The target is the CRM domain of the maize (Zea mays) chloroplastic/mitochondrial factor CFM3.

Target sequence: ETITDEERFMFRKLGLRMKAFLLLGRRGVFDGTIENMHLHWKYRELVKILVKAKSFADVKRIALSLEAESGGILVSVDKVSKGYAIVVFRGKNYRRPSSLR

Starting antibody Fv, numbered sequentially along each chain: VH: QVQLVESGGGVVRPGRSLRLSCAASGFTLSSYGMNWVRQAPGKGLEWVAYITNTGRYKYYRDSVKGRFTISRDDSKNTLYLQMNSLRTEDTAVYYCARREISYDSEGQSFPLLLVWGLGTTVTVSS VL: DIVMTQSPLSLSVTPGEPASISCRSSQSLLLSDGKTWLDWYLQKPGHSPQLLIYLVSNRASGVPDRFSGSGSGTEYTLKISRVEAEDVGVYYCMQSIEITLTFGQGTKLEIK

In silico complex, binder last:
């Protein structure tokens, strides 16, 4: 599943208005991160993740990993006042993975 | 020449339905998200609905949810607004407006309502 | 849900004089990416609306530099340094931080 550039912009703006659901710090802890994303996606189509990272390249790498592992659609990676924001969309035809319940 | 032309307006009684059309020319409608914006006589502008370029996502102002349906037929290059259960407060000139995607020097996009139609008048009265 | 409030609602200006229009939002229009989602439109008599200013202070293509926008947070101003006859119409501020766009009530500018 993909989204168009027009849809990506819409989801980016909606996502950036959200309160961040997850904060990823220097430890880069992914234990339960994917499970928490899917928990959030039960109630909302978008998840916002704040990352304290040294560079955009590092954050982009994390964002691509989150997309691949969650099965979501990476919407945006944006520099914000306290680091970087990653917004991931669950997909219009979202189904919760059976492995999580 | 880029142009949007609305049609389908008219005078109807409360409770009836109308279908507005917005015919696009000079550009491919399927590349753009679209809005309906209305203006009651002597009043200001009021956003009504938005549909994404694929038609997959639709949004409505609260006062028209459940009564109005925005849709598009990209093979006809036409946007629609189906208006059911019309009320006197729906009386207005209805404009369609194309959502532009502009980009800044860093490549971030932001929407603009640059291309507007000519408007079509809907009057709901008993 | 975001209410946009304009003042004045009517303005009569002698050609060549400045004009100033205020807009207040019921909540901040600043998004966490640092952009403030406030736009200005002009609707000339008998015409569809046209964009003047986007993101507080950026003039749309073809808009003369006598138009300027400023503001932050919840308070914004559109200024016309020297009003010309062609500037007659109704000016609207609009927030686009939400999908549900909302406009101010409009400010009618007339030539005295």
């Amino acid at each position: 599943e993909t989204i168009t550039d027009e849809e990506r912009f819409m989801f980016r703006k909606l996502g950036l208005r959200m309160k961040a659901f997850l904060l990823l710090g220097r430890r880069g802890v992914f234990d339960g991160t994917i499970e928490n994303m899917h928990l959030h996606w039960k109630y909302r189509e978008l998840v916002k993740i704040l990352v304290k990272a040294k560079s955009f390249a590092d954050v982009k790498r994390i964002a691509l990993s989150l997309e691949a592992e969650s099965g979501g659609i990476l919407v945006s990676v944006d520099k914000v006042s306290k680091g970087y924001a990653i917004v991931v969309f669950r997909g219009k035809n979202y189904r919760r993975p059976s492995s999580l319940r | 020449q880029v142009q949007l032309v609305e049609s389908g307006g008219g005078v109807v009684r409360p409770g009836r339905s109308l279908r507005l059309s917005c015919a696009a020319s000079g550009f491919t409608l399927s590349s753009y998200g679209m809005n309906w914006v209305r203006q009651a006589p002597g009043k200001g502008l009021e956003w009504v609905a938005y549909i994404t370029n694929t038609g997959r996502y639709k949004y409505y102002r609260d006062s028209v949810k459940g009564r109005f349906t925005i849709s598009r037929d990209d093979s006809k290059n036409t946007l629609y607004l189906q208006m059911n259960s019309l009320r006197t407060e729906d009386t207005a000139v209805y404009y369609c407006a194309r959502r532009e995607i502009s980009y800044d020097s860093e490549g971030q996009s932001f929407p603009l309502l640059l291309v507007w139609g000519l408007g079509t008048t809907v009057t709901v009265s008993s | 849900d975001i209410v946009m409030t304009q003042s004045p609602l009517s303005l009569s200006v002698t050609p060549g004089e400045p004009a100033s229009i205020s807009c207040r939002s019921s909540q901040s229009l600043l998004l966490s990416d640092g952009k403030t989602w406030l736009d200005w439109y002009l609707q000339k008599p008998g015409h569809s609306p046209q964009l003047l200013i986007y993101l507080v202070s950026n003039r749309a293509s073809g808009v003369p530099d006598r138009f300027s926008g400023s503001g932050s947070g919840t308070e914004y101003t559109l200024k016309i340094s020297r009003v010309e006859a062609e500037d007659v119409g109704v000016y609207y501020c609009m927030q686009s931080i939400e999908i549900t766009l909302t406009f101010g009530q409009g400010t009618k500018l007339e030539i005295k």

All structures and binding changes here are computed predictions, with no measurement to confirm them.

## Trial 1: Two glycines and a tyrosine

With heavy S102G, heavy P111G and light W37Y, the design is predicted to bind far better, and all three swaps are carried forward. Light Y37 rests against target K13 as the tryptophan did, and neither heavy position makes much contact before or after. Elsewhere, heavy Y57 gains a hydrogen bond to target E45 and the heavy S109 backbone gains one to target R12, while heavy R56 loses its hydrogen bonds. The glycines may let CDR-H3 settle differently, but no single swap can take the credit.

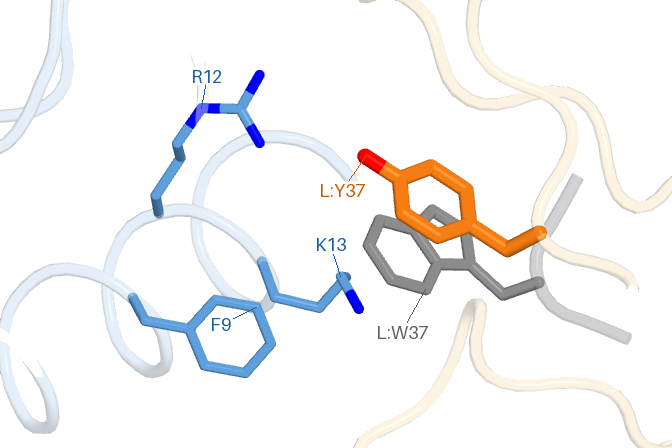
Light W37Y, with the old side chain gray, the new one orange, and target F9, R12 and K13 blue. Dashes in these pictures mark polar contacts in a single prediction; the description keeps to bonds found in a majority of the models.

## Trial 2: Tryptophan at heavy 56

Heavy R56W comes out slightly ahead in the prediction and joins the best design so far. Both side chains lie against target K92, and nearby heavy T54 gains contact with target E7. Removing a positive charge beside a lysine may explain the small gain.

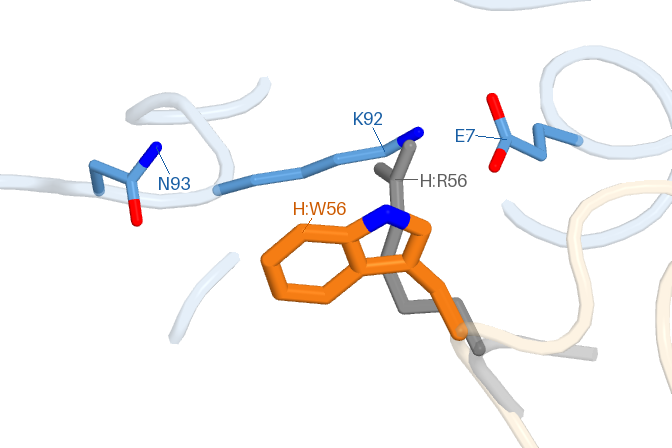
Heavy R56W with target E7, K92 and N93.

## Trial 3: Heavy 53, 56 and 99

Heavy N53D, W56S and R99L leave predicted binding about level and are not kept. Heavy D53 retains the hydrogen bond to target T4 but brings negative charge near target E6 and E7. Heavy S56 hydrogen bonds to target K92, while heavy L99 stays against target F9 and gives up the salt bridge to target E6. These effects may cancel, or each may be small.

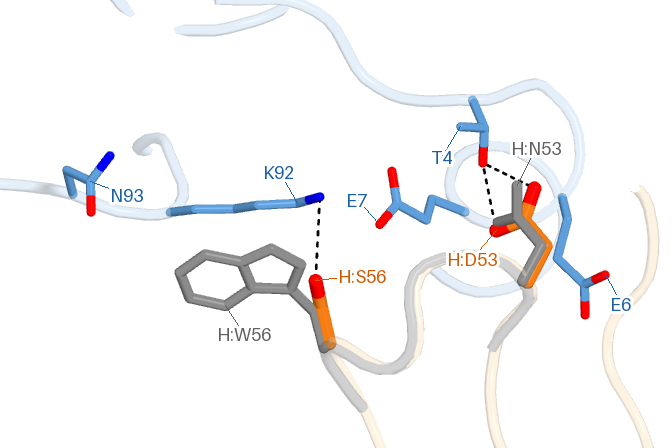
Heavy N53D and W56S with target T4, E6, E7 and K92.

## Trial 4: Tyrosine at heavy 99

Heavy R99Y is expected to bind about as well as the best design so far, so arginine stays. Tyrosine preserves the contact with target F9 but cannot form the salt bridge to target E6. That bridge looks dispensable, though a new hydrogen bond from the heavy N53 backbone to the same glutamate may compensate.

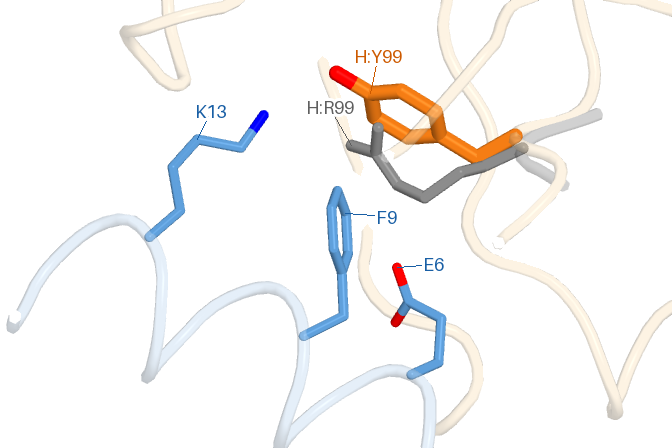
Heavy R99Y with target E6, F9 and K13.

## Trial 5: Tyrosine at light 32

Light S32Y is predicted to weaken binding and is dropped. Serine touches target V80, whereas tyrosine also reaches target L16, K48 and L50. The added contacts do not explain the loss. The ring may be too bulky here, and heavy R99 also ends up near the like charge of target K13.

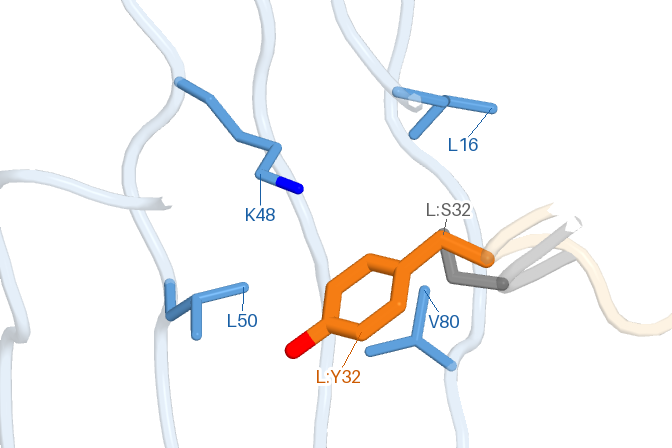
Light S32Y with target L16, K48, L50 and V80.

## Trial 6: Heavy 103, light 33 and 96

The combination of heavy Y103N, light D33F and light S96D comes out behind in the prediction and is set aside. Light D33 has a salt bridge with target R12, which phenylalanine abandons to lie against target K79, V80 and S81. Light D96 adds a salt bridge to target K13, and heavy 103 only grazes target D5 either way. Losing the first charge pair plausibly outweighs gaining the second, though neither is tested alone.

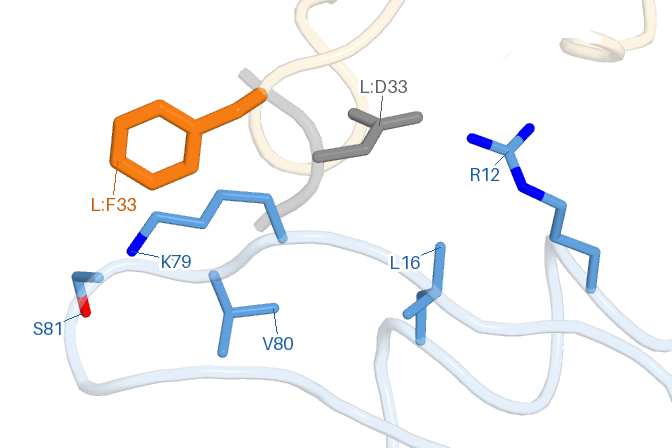
Light D33F with target R12, L16, K79, V80 and S81.

## Trial 7: Two aspartates and an isoleucine

Heavy N53D, heavy W56D and light S32I give what is expected to be a stronger binder, which becomes the best design so far. Heavy D56 stays against target K92 and adds a salt bridge to it. Light I32 spans target L16 and V80, a hydrophobic pair of which serine reached only the valine. Heavy D53 keeps the hydrogen bond to target T4. The new charge pair or the nonpolar contact could supply the gain, even with both aspartates near target E7.

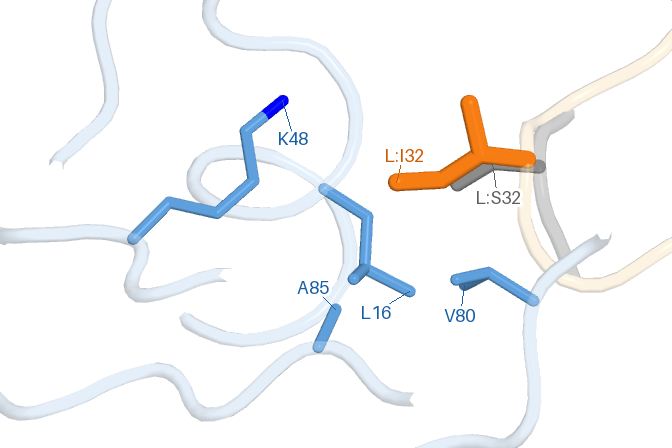
Light S32I with target L16, K48, V80 and A85.

## Trial 8: Heavy 54, 59 and 109

Together, heavy T54Y, Y59M and S109Q are predicted to weaken binding greatly, and none is kept. Beforehand, heavy T54 hydrogen bonds to target E7, heavy Y59 leans on target M10, and the heavy S109 backbone bonds to target R12. The variant cannot be placed reliably on the target, so it is unclear which of these interactions fail.

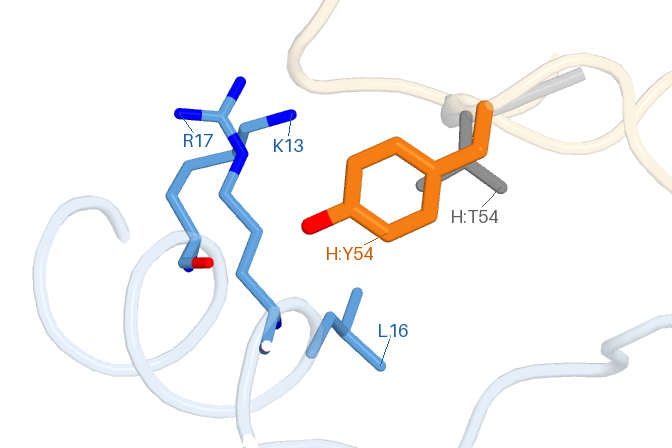
Heavy T54Y, with the old binder laid onto the new pose and target K13, L16 and R17 drawn.

## Trial 9: Histidine at heavy 99

Heavy R99H makes little difference to predicted binding and is not adopted. Histidine replaces the salt bridge to target E6 with a hydrogen bond and still touches target F9. As with leucine and tyrosine, covering that ring seems to be enough without a positive charge.

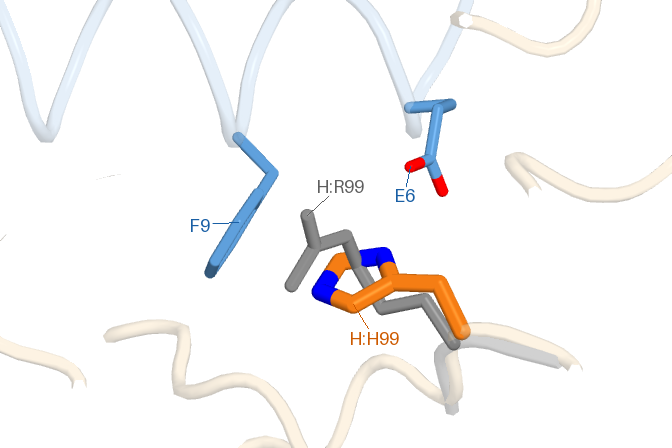
Heavy R99H with target E6 and F9.

## Trial 10: Three aromatic rings

A design carrying heavy T54Y, heavy D56H and light I32Y is expected to be a far weaker binder and is discarded. Heavy Y54 loses the hydrogen bond to target E7 and meets target T4 instead. Heavy H56 only brushes target K92, with no salt bridge. Light Y32 keeps target L16 but exchanges target V80 for K48 and L50. All three could contribute, and tyrosine at light 32 has already fared poorly against serine.

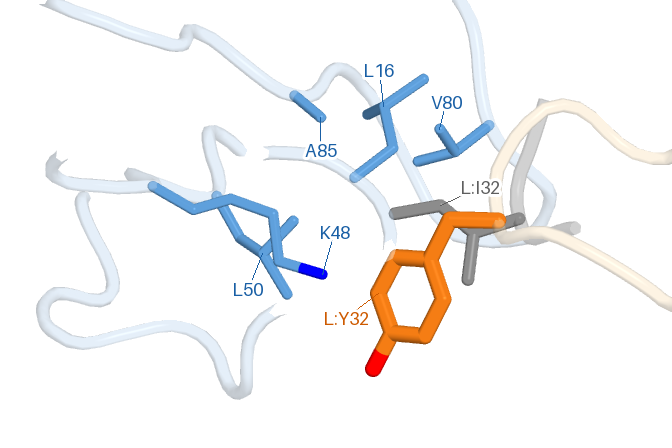
Light I32Y with target L16, K48, L50 and V80.

## Trial 11: Heavy 57, 104 and 108

Heavy Y57K, D104N and Q108F come out far behind in the prediction, so the best design so far stands. Heavy K57 turns the hydrogen bond with target E45 into a salt bridge and still touches target M10, but loses target F11. Heavy F108 gives up the hydrogen bond to target D78, while heavy 104 has no lasting contact in either form. The missing ring at heavy 57 and the lost bond at heavy 108 are both plausible causes.

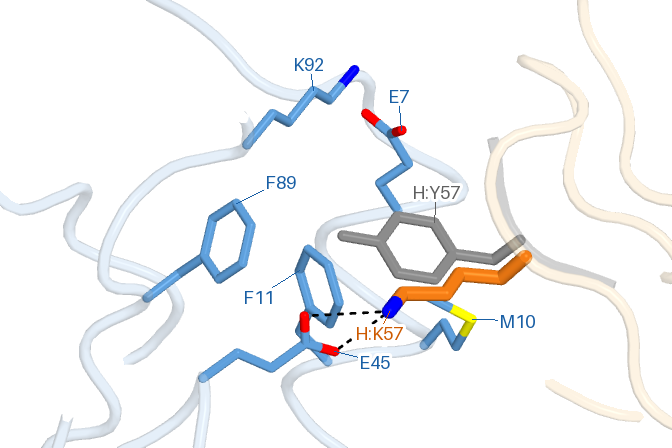
Heavy Y57K with target M10, F11, E45 and F89.

## Trial 12: Asparagine at heavy 53

Predicted binding is essentially unchanged by the reversion heavy D53N, and aspartate stays. Either residue hydrogen bonds to target T4 and sits against target E6. Removing the charge near target E7 brings no clear benefit. This suggests that the gain in trial 7 comes from heavy 56, light 32 or both.

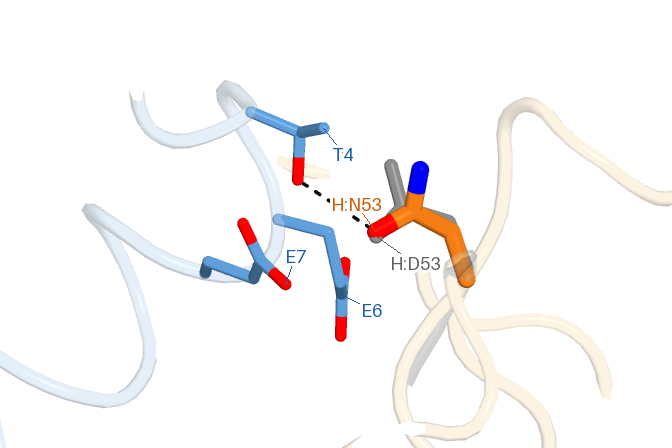
Heavy D53N with target T4, E6 and E7.

## Trial 13: Heavy 99 and 101, light 97

With heavy R99K, heavy I101N and light I97W, the design is predicted to bind much worse, and the swaps are dropped. Heavy K99 keeps the salt bridge to target E6, and light W97 remains against target R17. Heavy N101 hydrogen bonds to target E6 but loses isoleucine's hydrophobic contact with target F9. Given how tolerant heavy 99 is, that loss is a reasonable suspect, although hydrogen bonds to target E45 and D78 also disappear.

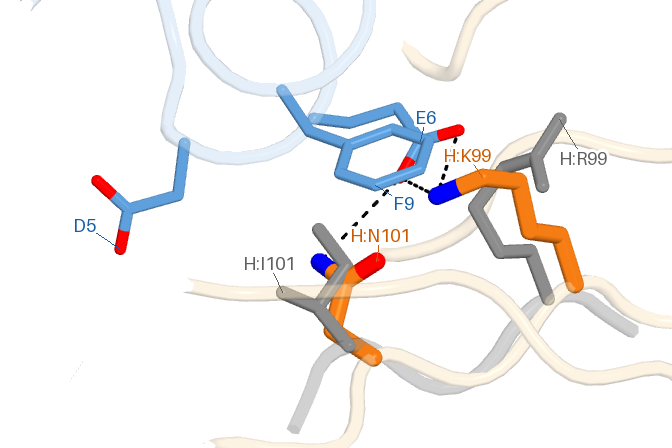
Heavy R99K and I101N with target D5, E6 and F9.

## Trial 14: Heavy 53 and 54, light 31

Heavy D53T, heavy T54Y and light L31V are predicted to weaken binding sharply and are not kept. Heavy T53 preserves the hydrogen bond to target T4, but heavy Y54 again loses the one to target E7. The shorter light V31 holds target L16 and no longer reaches target R17. Heavy T54Y recurs in large predicted losses, which is suggestive, but it always comes with other swaps.

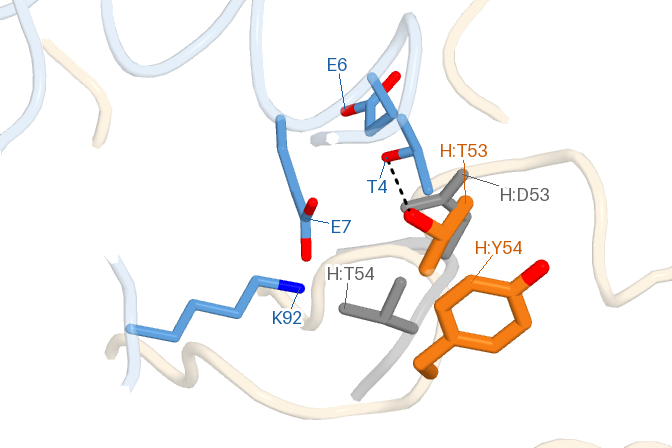
Heavy D53T and T54Y with target T4, E6, E7 and K92.

## Trial 15: Three reversions

Restoring starting residues through heavy D53N, light I32S and light Y37W comes out slightly behind in the prediction, so none is retained. Heavy N53 keeps its bond to target T4. Light S32 trades nonpolar contact with target L16 for a hydrogen bond to its backbone, and light W37 touches target F9 as well as K13. Since heavy D53N is neutral alone, the small cost probably lies with one or both light swaps.

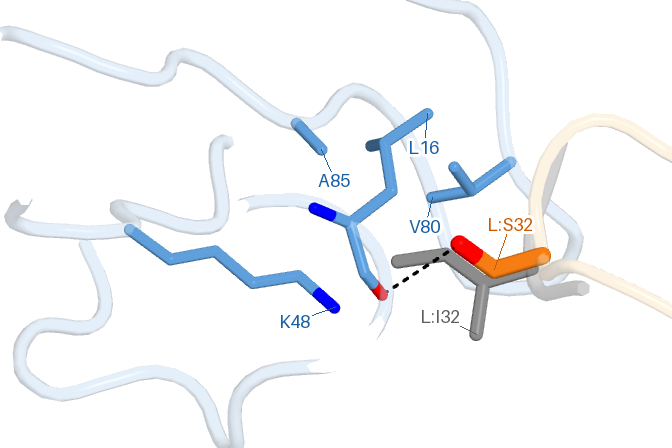
Light I32S with target L16, K48, V80 and A85.

## What the predictions favor

The best design overall comes from trial 7 and is predicted to bind far better than the start, with a confidently modelled interface. Relative to the start, it carries heavy N53D, R56D, S102G and P111G, plus light S32I and W37Y.

Final sequence: VH: QVQLVESGGGVVRPGRSLRLSCAASGFTLSSYGMNWVRQAPGKGLEWVAYITDTGDYKYYRDSVKGRFTISRDDSKNTLYLQMNSLRTEDTAVYYCARREIGYDSEGQSFGLLLVWGLGTTVTVSS VL: DIVMTQSPLSLSVTPGEPASISCRSSQSLLLIDGKTYLDWYLQKPGHSPQLLIYLVSNRASGVPDRFSGSGSGTEYTLKISRVEAEDVGVYYCMQSIEITLTFGQGTKLEIK

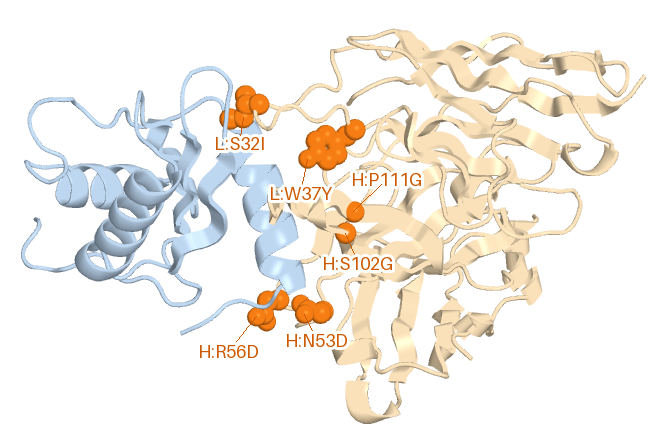
The final complex, with the target pale blue, the binder pale orange, and side chains that differ from the start as orange spheres.

The predictions favor nonpolar cover along the target's helix: aromatic heavy Y57 over target M10 and F11, aliphatic heavy I101 on target F9, light L31 across target L16 and R17, and light I32 between target L16 and V80. Around that cover, they favor matched polar partners: small heavy T54 with target E7, heavy Q108 with target D78, and acidic heavy D56 and light D33 with target K92 and R12 respectively. Glycines at heavy 102 and 111, together with light Y37, accompany the largest predicted gain. Most of these preferences are inferred from combined swaps.

Heavy 53 and 99 appear tolerant. The predictions argue against tyrosine at light 32 and, less directly, against a bulky ring at heavy 54, losing the acid at light 33, or trading the hydrophobic contacts of heavy 57 and 101 for polar ones.